Researcher: The binder covers a surface of strands and loops, with a helix at its edge, on bacterial aspartate 1-decarboxylase.

Target: MQLKTLLKSKLHHGRITYANPDYVGSIEIDADLLRAVGIEDGELVHIWAVDHKSRIQTYAFSGPKGVIGLNGGAAHFFEKGDRIIIAAFALADEPVTPKLSSWAITTRLSATSVHSPS

Starting minibinder: GREEYDEMLNELIEARMLLLGVSYDKLENLPEAMLLLREAKENGGPPVEEARRRLERAVEELDELIREAGDPEEAERFREARDRIRRVIRRLQ

In silico complex, binder last:
């Protein structure tokens, strides 16, 4: 059996709603968005800045609607308002169909989108 | 001040770690209270009464989860999380 690290989940172009360097590291993310792409609480995620060079890894927590919040040392590399990509990977010995979404697709109050972005 | 909110929020983050695996819908009052506390920190102070009420509801939700826990280690984690939340409630009074 050979395990590969395969893309499992990706959220495009969310904007950070808070960044606080004084806390234990984590990223808090709208629970509906995590559910939509199959990311569970405590799961390792990669965070990639869209408009600058920062990339970090941390673990995700479900949070209130509309929240993308960075806690801990990661907040030194990102700011409120930054666009980010959130990616999660799985160890698998068979193909994984990744779940992809954009921030706007799962927010029913902001806009209605019927397509997954890529 | 701000250090007080940071200490409270870190306590609540630690409680969240102990509650991994609990569905968001069964314990949403905790992250909602944390959002309100972050907003209070940013705006320089009270009112935090709604955050306190949500934390009290989170304790009630945890009491139910503790009663229903079949695994002693799970129940112990839930009790520790509840204790951390209760400490924050006391600081908000």
């Amino acid at each position: 059996m050979q395990l590969k690290t395969l893309l499992k989940s990706k959220l495009h172009h969310g904007r950070i709603t808070y960044a606080n360097p004084d806390y234990v590291g984590s990223i808090e993310i709208d629970a509906d968005l995590l559910r939509a792409v199959g990311i569970e609480d405590g799961e390792l995620v990669h965070i990639w800045a869209v408009d600058h060079k920062s990339r970090i890894q941390t673990y995700a927590f479900s949070g209130p609607k509309g929240v993308i919040g960075l806690n801990g040392g990661a907040a030194h590399f990102f700011e409120k308002g930054d666009r980010i990509i959130i990616a999660a990977f799985a160890l698998a010995d068979e193909p994984v169909t990744p779940k992809l979404s954009s921030w706007a697709i799962t927010t029913r109050l902001s806009a209605t989108s019927v397509h997954s972005p890529s | 001040g701000r250090e007080e909110y940071d200490e409270m929020l870190n306590e609540l983050i630690e409680a969240r770690m102990l509650l991994l695996g609990v569905s968001y819908d069964k314990l949403e009052n905790l992250p909602e209270a944390m959002l309100l506390l972050r907003e209070a920190k940013e705006n320089g102070g009270p009112p935090v009464e709604e955050a306190r009420r949500r934390l009290e509801r989170a304790v009630e939700e945890l009491d139910e989860l503790i009663r229903e826990a079949g695994d002693p280690e799970e129940a112990e984690r839930f009790r520790e999380a509840r204790d951390r939340i209760r400490r924050v409630i006391r600081r908000l009074q």

How do they meet?

Modeller: Every structure and binding effect here is computed, and none is measured. The binder's first helix crosses the target's Tyr23–Val24 loop and its strand residues Glu28 and Phe61. The second helix reaches target Tyr18 and Pro64. Substitutions always refer to the binder, and each step is built on and compared with the running best.

Researcher: Take Ile13→Trp + Glu14→Val, in the first helix. Ile13 rests on target Tyr23, Val24 and Asn71, while Glu14 grazes Val24. What happens?

Modeller: The modelled interface improves greatly, and this becomes the running best. Trp13 keeps the isoleucine's partners and adds target Glu28 and Phe61, while Val14 makes no lasting contact. The broad ring plausibly bridges loop and strands, though this step cannot separate the two substitutions.

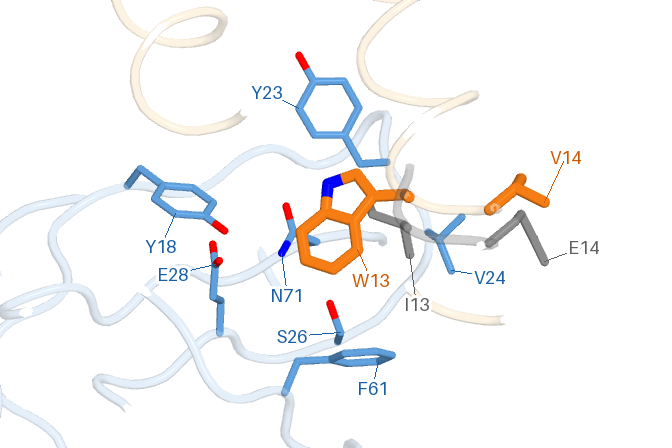
Ile13→Trp + Glu14→Val near target Tyr23, Val24, Glu28, Phe61 and Asn71, with old side chains gray, new ones orange and target residues blue. Dashes in these pictures mark polar contacts in a single prediction; the text follows the consensus of the predictions, so the two can differ.

Researcher: What about Leu9→Phe + Asn10→Leu? In that same helix, Leu9 lies against target Tyr23, and Asn10 now only brushes Asp22, Tyr23 and Val24.

Modeller: It scores far below the running best. Phe9 still meets Tyr23 and Leu10 hardly does, while binder Trp13 shifts from target Glu28 and Asn71 toward Ser26. Added bulk may unseat the helix, and leucine lacks an amide for hydrogen bonding to the loop. Either could be responsible.

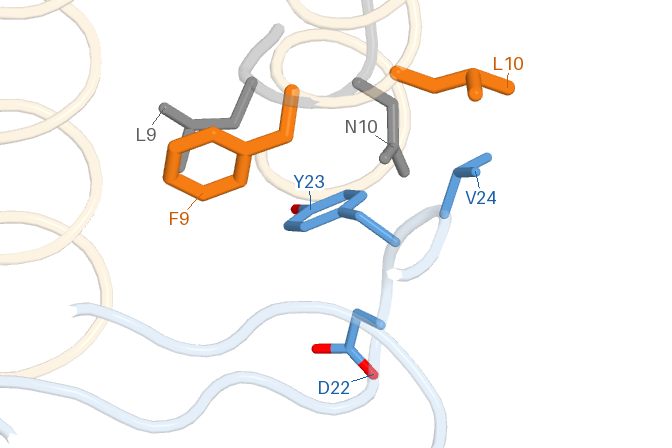
Leu9→Phe + Asn10→Leu beside target Asp22, Tyr23 and Val24.

Researcher: And Met17→Leu + Asp25→Asn? Met17, in the first helix, touches target Val24, Tyr59 and Phe61. Asp25, in the second, forms a salt bridge with target Arg35.

Modeller: Predicted binding is essentially unchanged, so neither is kept. Leu17 retains both aromatic partners but loses Val24, and Asn25 has no stable partner. The salt bridge seems dispensable, unless the two effects cancel.

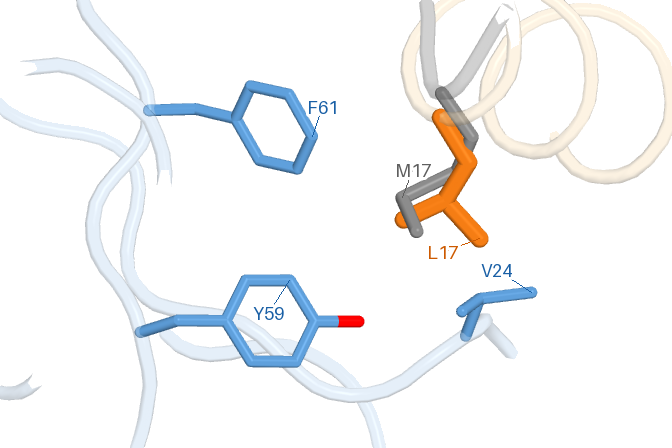
Met17→Leu near target Val24, Tyr59 and Phe61.

Researcher: How does Trp13→Met fare? The tryptophan spans target Tyr23, Val24, Glu28, Phe61 and Asn71.

Modeller: That is expected to hurt, and Trp13 stays. Met13 holds only Phe61, and binder Met17 loses target Tyr59. A slender, flexible chain apparently cannot cover the surface that the flat double ring does.

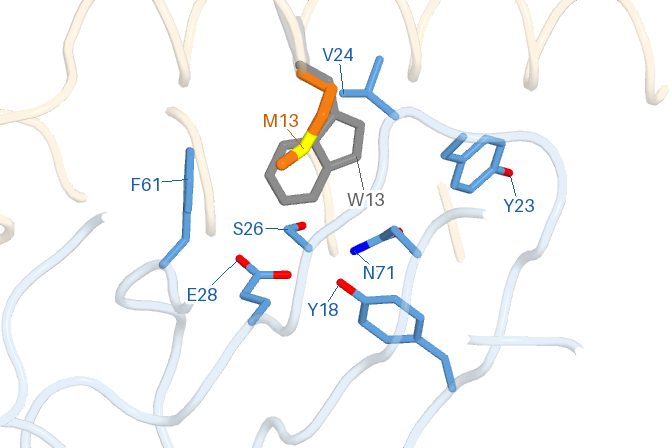
Trp13→Met among target Tyr23, Val24, Glu28, Phe61 and Asn71.

Researcher: Consider Leu9→Lys + Trp13→Phe. Both old residues lean on target Tyr23, with the tryptophan stretching across to Phe61.

Modeller: The pair is predicted to destabilize the complex severely and is dropped. Lys9 finds no steady partner, Phe13 misses target Val24 and Glu28, and binder Asp6 loses its hold on Tyr23. Binder Arg16 gains a salt bridge to target Asp41, but reduced cover over the loop probably outweighs it.

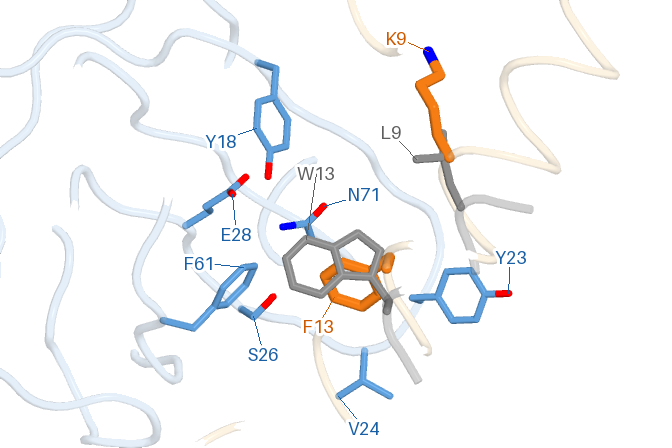
Leu9→Lys + Trp13→Phe with target Tyr23, Val24, Glu28 and Phe61.

Researcher: What comes of Leu9→Ile + Glu32→Ile? Leu9 contacts target Tyr23, and Glu32, in the second helix, sits against target Pro64.

Modeller: This scores above the running best and replaces it. Each isoleucine keeps its predecessor's partner. Binder Asn10 hydrogen-bonds to the backbone of target Val24, and binder Arg38 settles against Tyr23. Ile9 may seat the helix better, or Ile32 may suit proline's nonpolar ring better than a charged residue does.

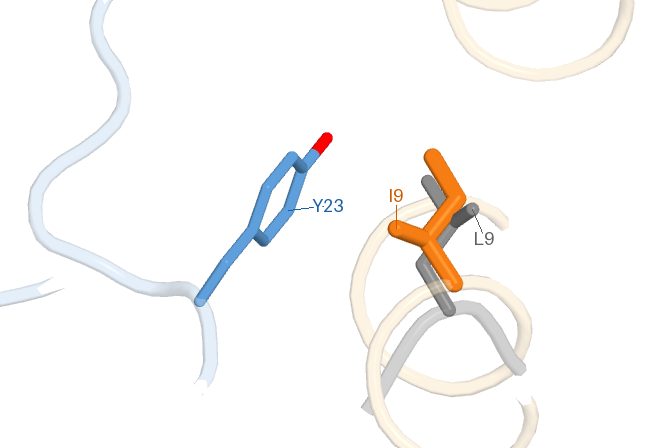
Leu9→Ile beside target Tyr23.

Researcher: Then Ile9→Thr + Arg16→Tyr? Ile9 lies on target Tyr23. Arg16, also in the first helix, salt-bridges target Glu28 and hydrogen-bonds to the Ser62 backbone.

Modeller: It falls far below the running best, which stands. The binder cannot be placed reliably, so there are no new contacts to interpret. Tyrosine lacks the charge to pair with Glu28, and threonine offers Tyr23 less nonpolar surface; either might matter.

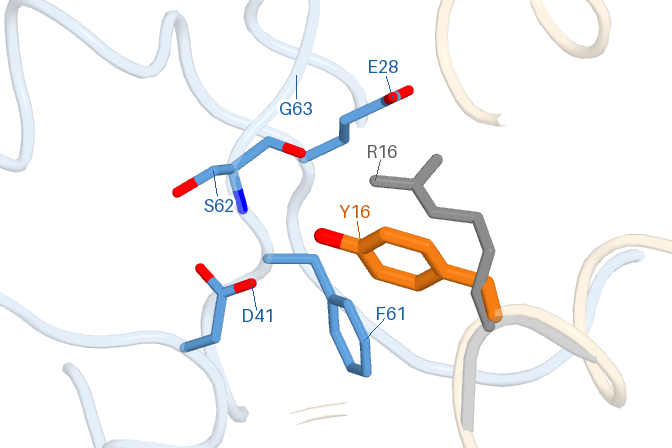
Arg16→Tyr overlaid on the earlier design's pose, near target Glu28, Phe61 and Ser62.

Researcher: What does Met17→His do? At this point the methionine touches target Tyr59 and Phe61.

Modeller: It is predicted to stabilize the complex and joins the running best. His17 keeps both contacts, reaches target Val24 and hydrogen-bonds to Tyr59. Its ring can pack against aromatics while offering a polar nitrogen, a combination that methionine and leucine lack and that likely explains the gain.

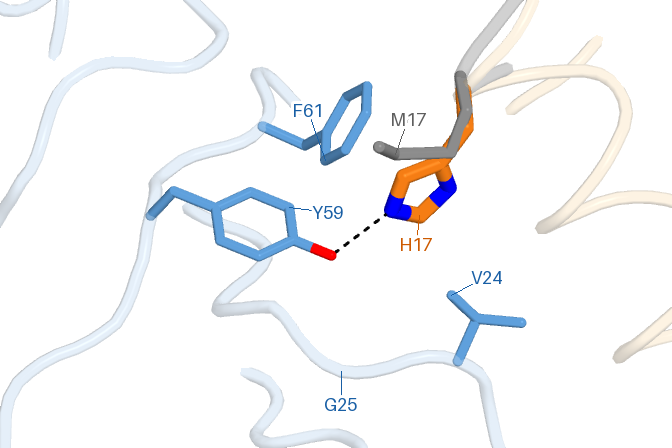
Met17→His with target Val24, Tyr59 and Phe61.

Researcher: Take Trp13→Gln + Leu20→Pro. Trp13 covers the patch between target Tyr23 and Phe61. Leu20, in the loop after the first helix, nestles against target Asp41, Gly42 and Phe61.

Modeller: The modelled interface deteriorates sharply, and neither is retained. Gln13 touches target Val24 and hydrogen-bonds to its backbone and to Ser26, but Pro20 loses steady contact. The new bonds seem unable to make up for the packing lost at both positions.

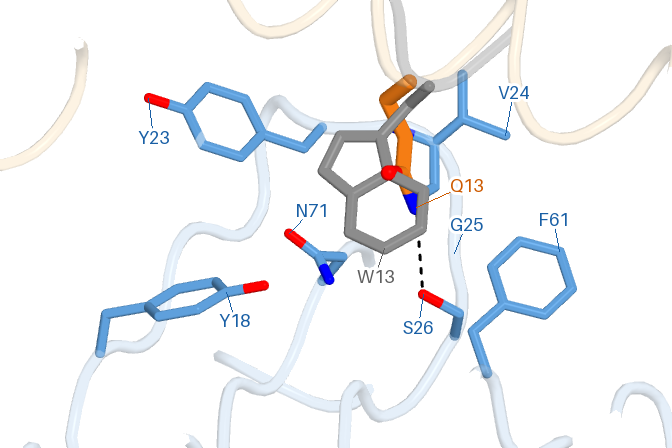
Trp13→Gln near target Tyr23, Val24, Ser26 and Phe61.

Researcher: How about Arg16→Glu + Leu20→Phe? Arg16 engages target Glu28 and Ser62, and Leu20 sits by Asp41, Gly42 and Phe61.

Modeller: Together they are expected to hurt badly, so both are discarded. No dependable binding arrangement emerges. Glu16 would put a negative charge near target Glu28, and Phe20 might crowd its site, but both reasons are inferences.

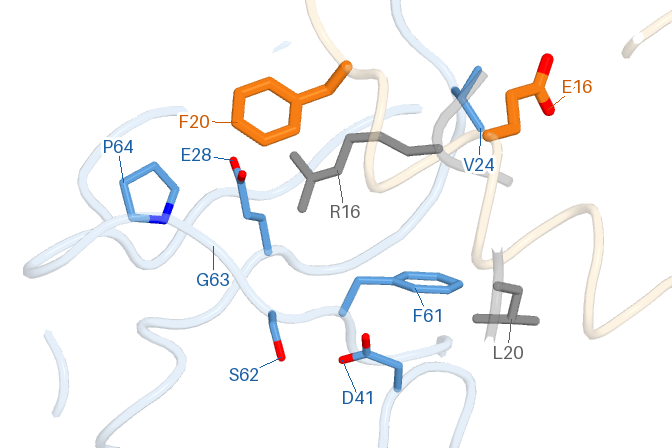
Arg16→Glu + Leu20→Phe with target Glu28, Asp41, Phe61 and Ser62.

Researcher: And Trp13→Gly + His17→Met? Both rings touch target Val24 and Phe61, and the histidine also bonds to Tyr59.

Modeller: This scores far below the running best and is set aside. Gly13 scarcely reaches Val24, Met17 keeps only Phe61, and binder Leu20 loses target Gly42 and Phe61. Removing both rings probably hollows out the interface, and glycine may also loosen the helix.

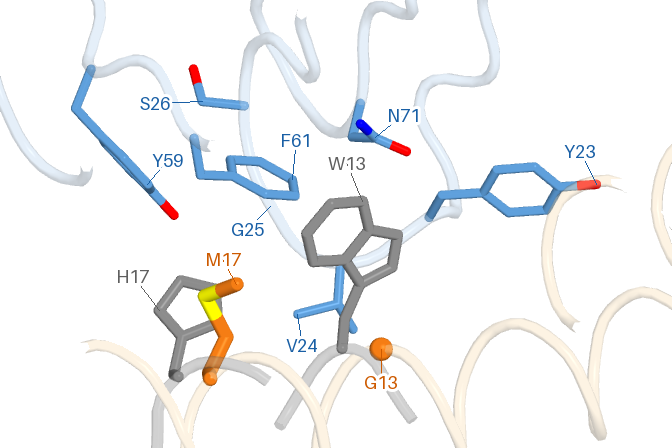
Trp13→Gly + His17→Met near target Tyr23, Val24, Tyr59 and Phe61.

Researcher: What of Lys41→Ile, in the second helix? The lysine only skims target Asn20 and Tyr23.

Modeller: The prediction is about level, so Lys41 remains. Ile41 just grazes Tyr23, presumably too peripheral for its nonpolar surface to count.

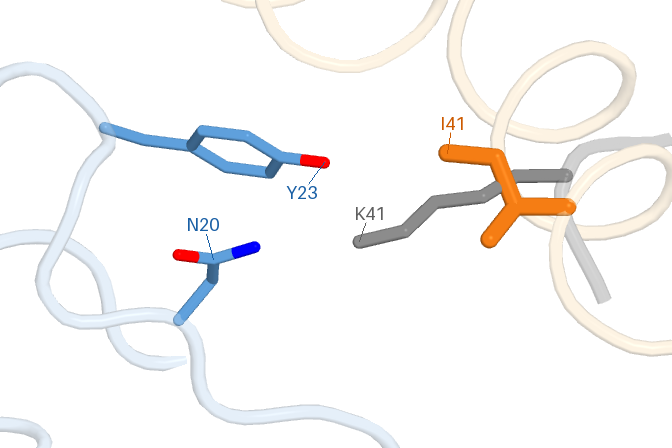
Lys41→Ile beside target Asn20 and Tyr23.

Researcher: Consider His17→Met + Lys41→Ala. His17 contacts target Val24, Tyr59 and Phe61, while Lys41 lightly touches Asn20 and Tyr23.

Modeller: The modelled interface deteriorates, leaving the running best in place. Met17 lies against both aromatics but loses Val24 and the Tyr59 hydrogen bond, and Ala41 makes no sustained contact. Position 17 is the likelier cause, since histidine already outscores methionine as a single substitution.

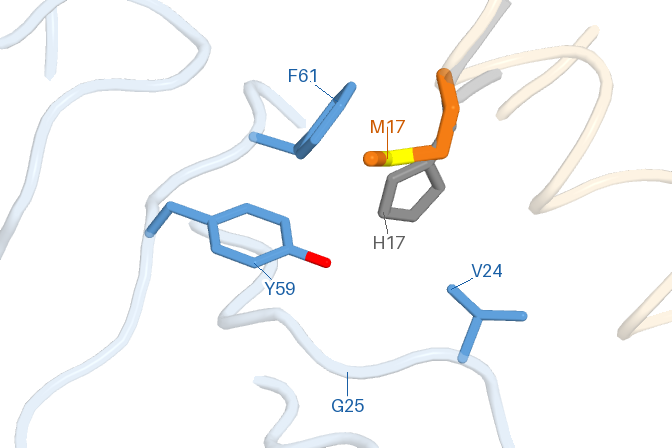
His17→Met with target Val24, Tyr59 and Phe61.

Researcher: How does Asp25→Trp compare? The aspartate pairs with Arg35 on the target's helix.

Modeller: It scores about the same and is not adopted. Trp25 rests on target Ala31 and Arg35. Packing may offset the lost salt bridge, or this edge may contribute little, as the Asn25 variant also suggests.

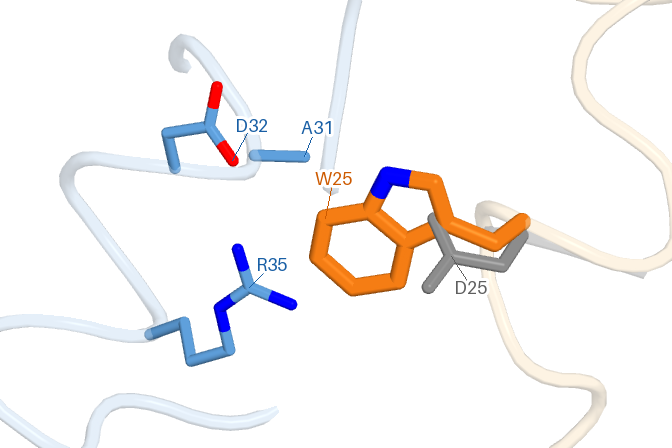
Asp25→Trp near target Ala31, Asp32 and Arg35.

Researcher: And Ile9→Asn, where the isoleucine lies against target Tyr23?

Modeller: It is predicted to destabilize the complex, so Ile9 stays. Asn9 still touches Tyr23, but binder Asn10 and Trp13 lose their links to target Val24, and binder Arg38 loses a salt bridge to target Glu28. A polar amide may seat the helix less well against the tyrosine ring.

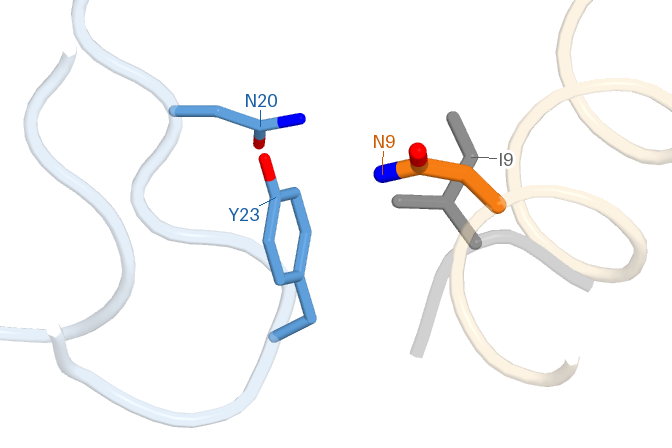
Ile9→Asn beside target Asn20 and Tyr23.

Researcher: What happens with Trp13→Asn? The tryptophan still contacts target Tyr23, Val24, Glu28, Phe61 and Asn71.

Modeller: The variant scores far below the running best and is not kept. Asn13 hydrogen-bonds to the Val24 backbone but gives up all the ring's packing. With nothing else substituted, this suggests that broad coverage matters more here than a polar link.

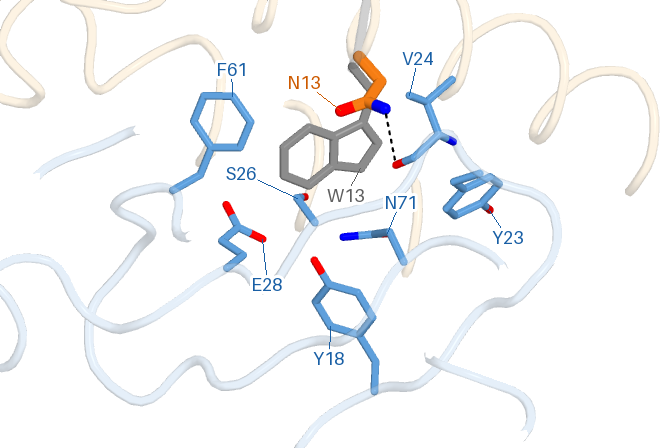
Trp13→Asn among target Tyr23, Val24, Glu28, Phe61 and Asn71.

Researcher: Which design is best overall?

Modeller: The one carrying Leu9→Ile + Ile13→Trp + Glu14→Val + Met17→His + Glu32→Ile. It scores far above the start, with a confidently predicted interface.

Final sequence: GREEYDEMINELWVARHLLLGVSYDKLENLPIAMLLLREAKENGGPPVEEARRRLERAVEELDELIREAGDPEEAERFREARDRIRRVIRRLQ

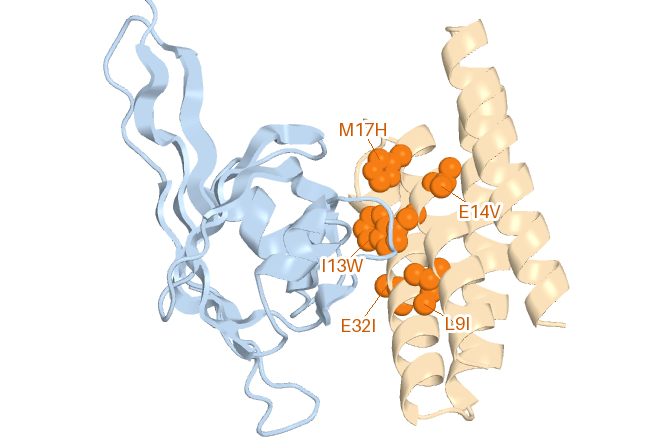
The whole final complex, with the target pale blue, the binder pale orange and side chains that differ from the start as orange spheres.

Researcher: So what does this target want from a binder?

Modeller: The predictions favor a large aromatic, tryptophan, at binder position 13, spanning target Tyr23 to Phe61. They favor histidine at 17, packing against and hydrogen-bonding to target Tyr59, and a branched nonpolar residue at 9 against Tyr23.

They also support keeping binder Asn10 by the target's loop backbone, Arg16 opposite target Glu28 and Leu20 on target Phe61, with Ile32 on target Pro64, although these positions change only in pairs. Binder positions 25 and 41 appear tolerant. By these predictions, the things to avoid are smaller or polar residues at 13, a polar residue at 9 and, less certainly, a negative charge facing Glu28.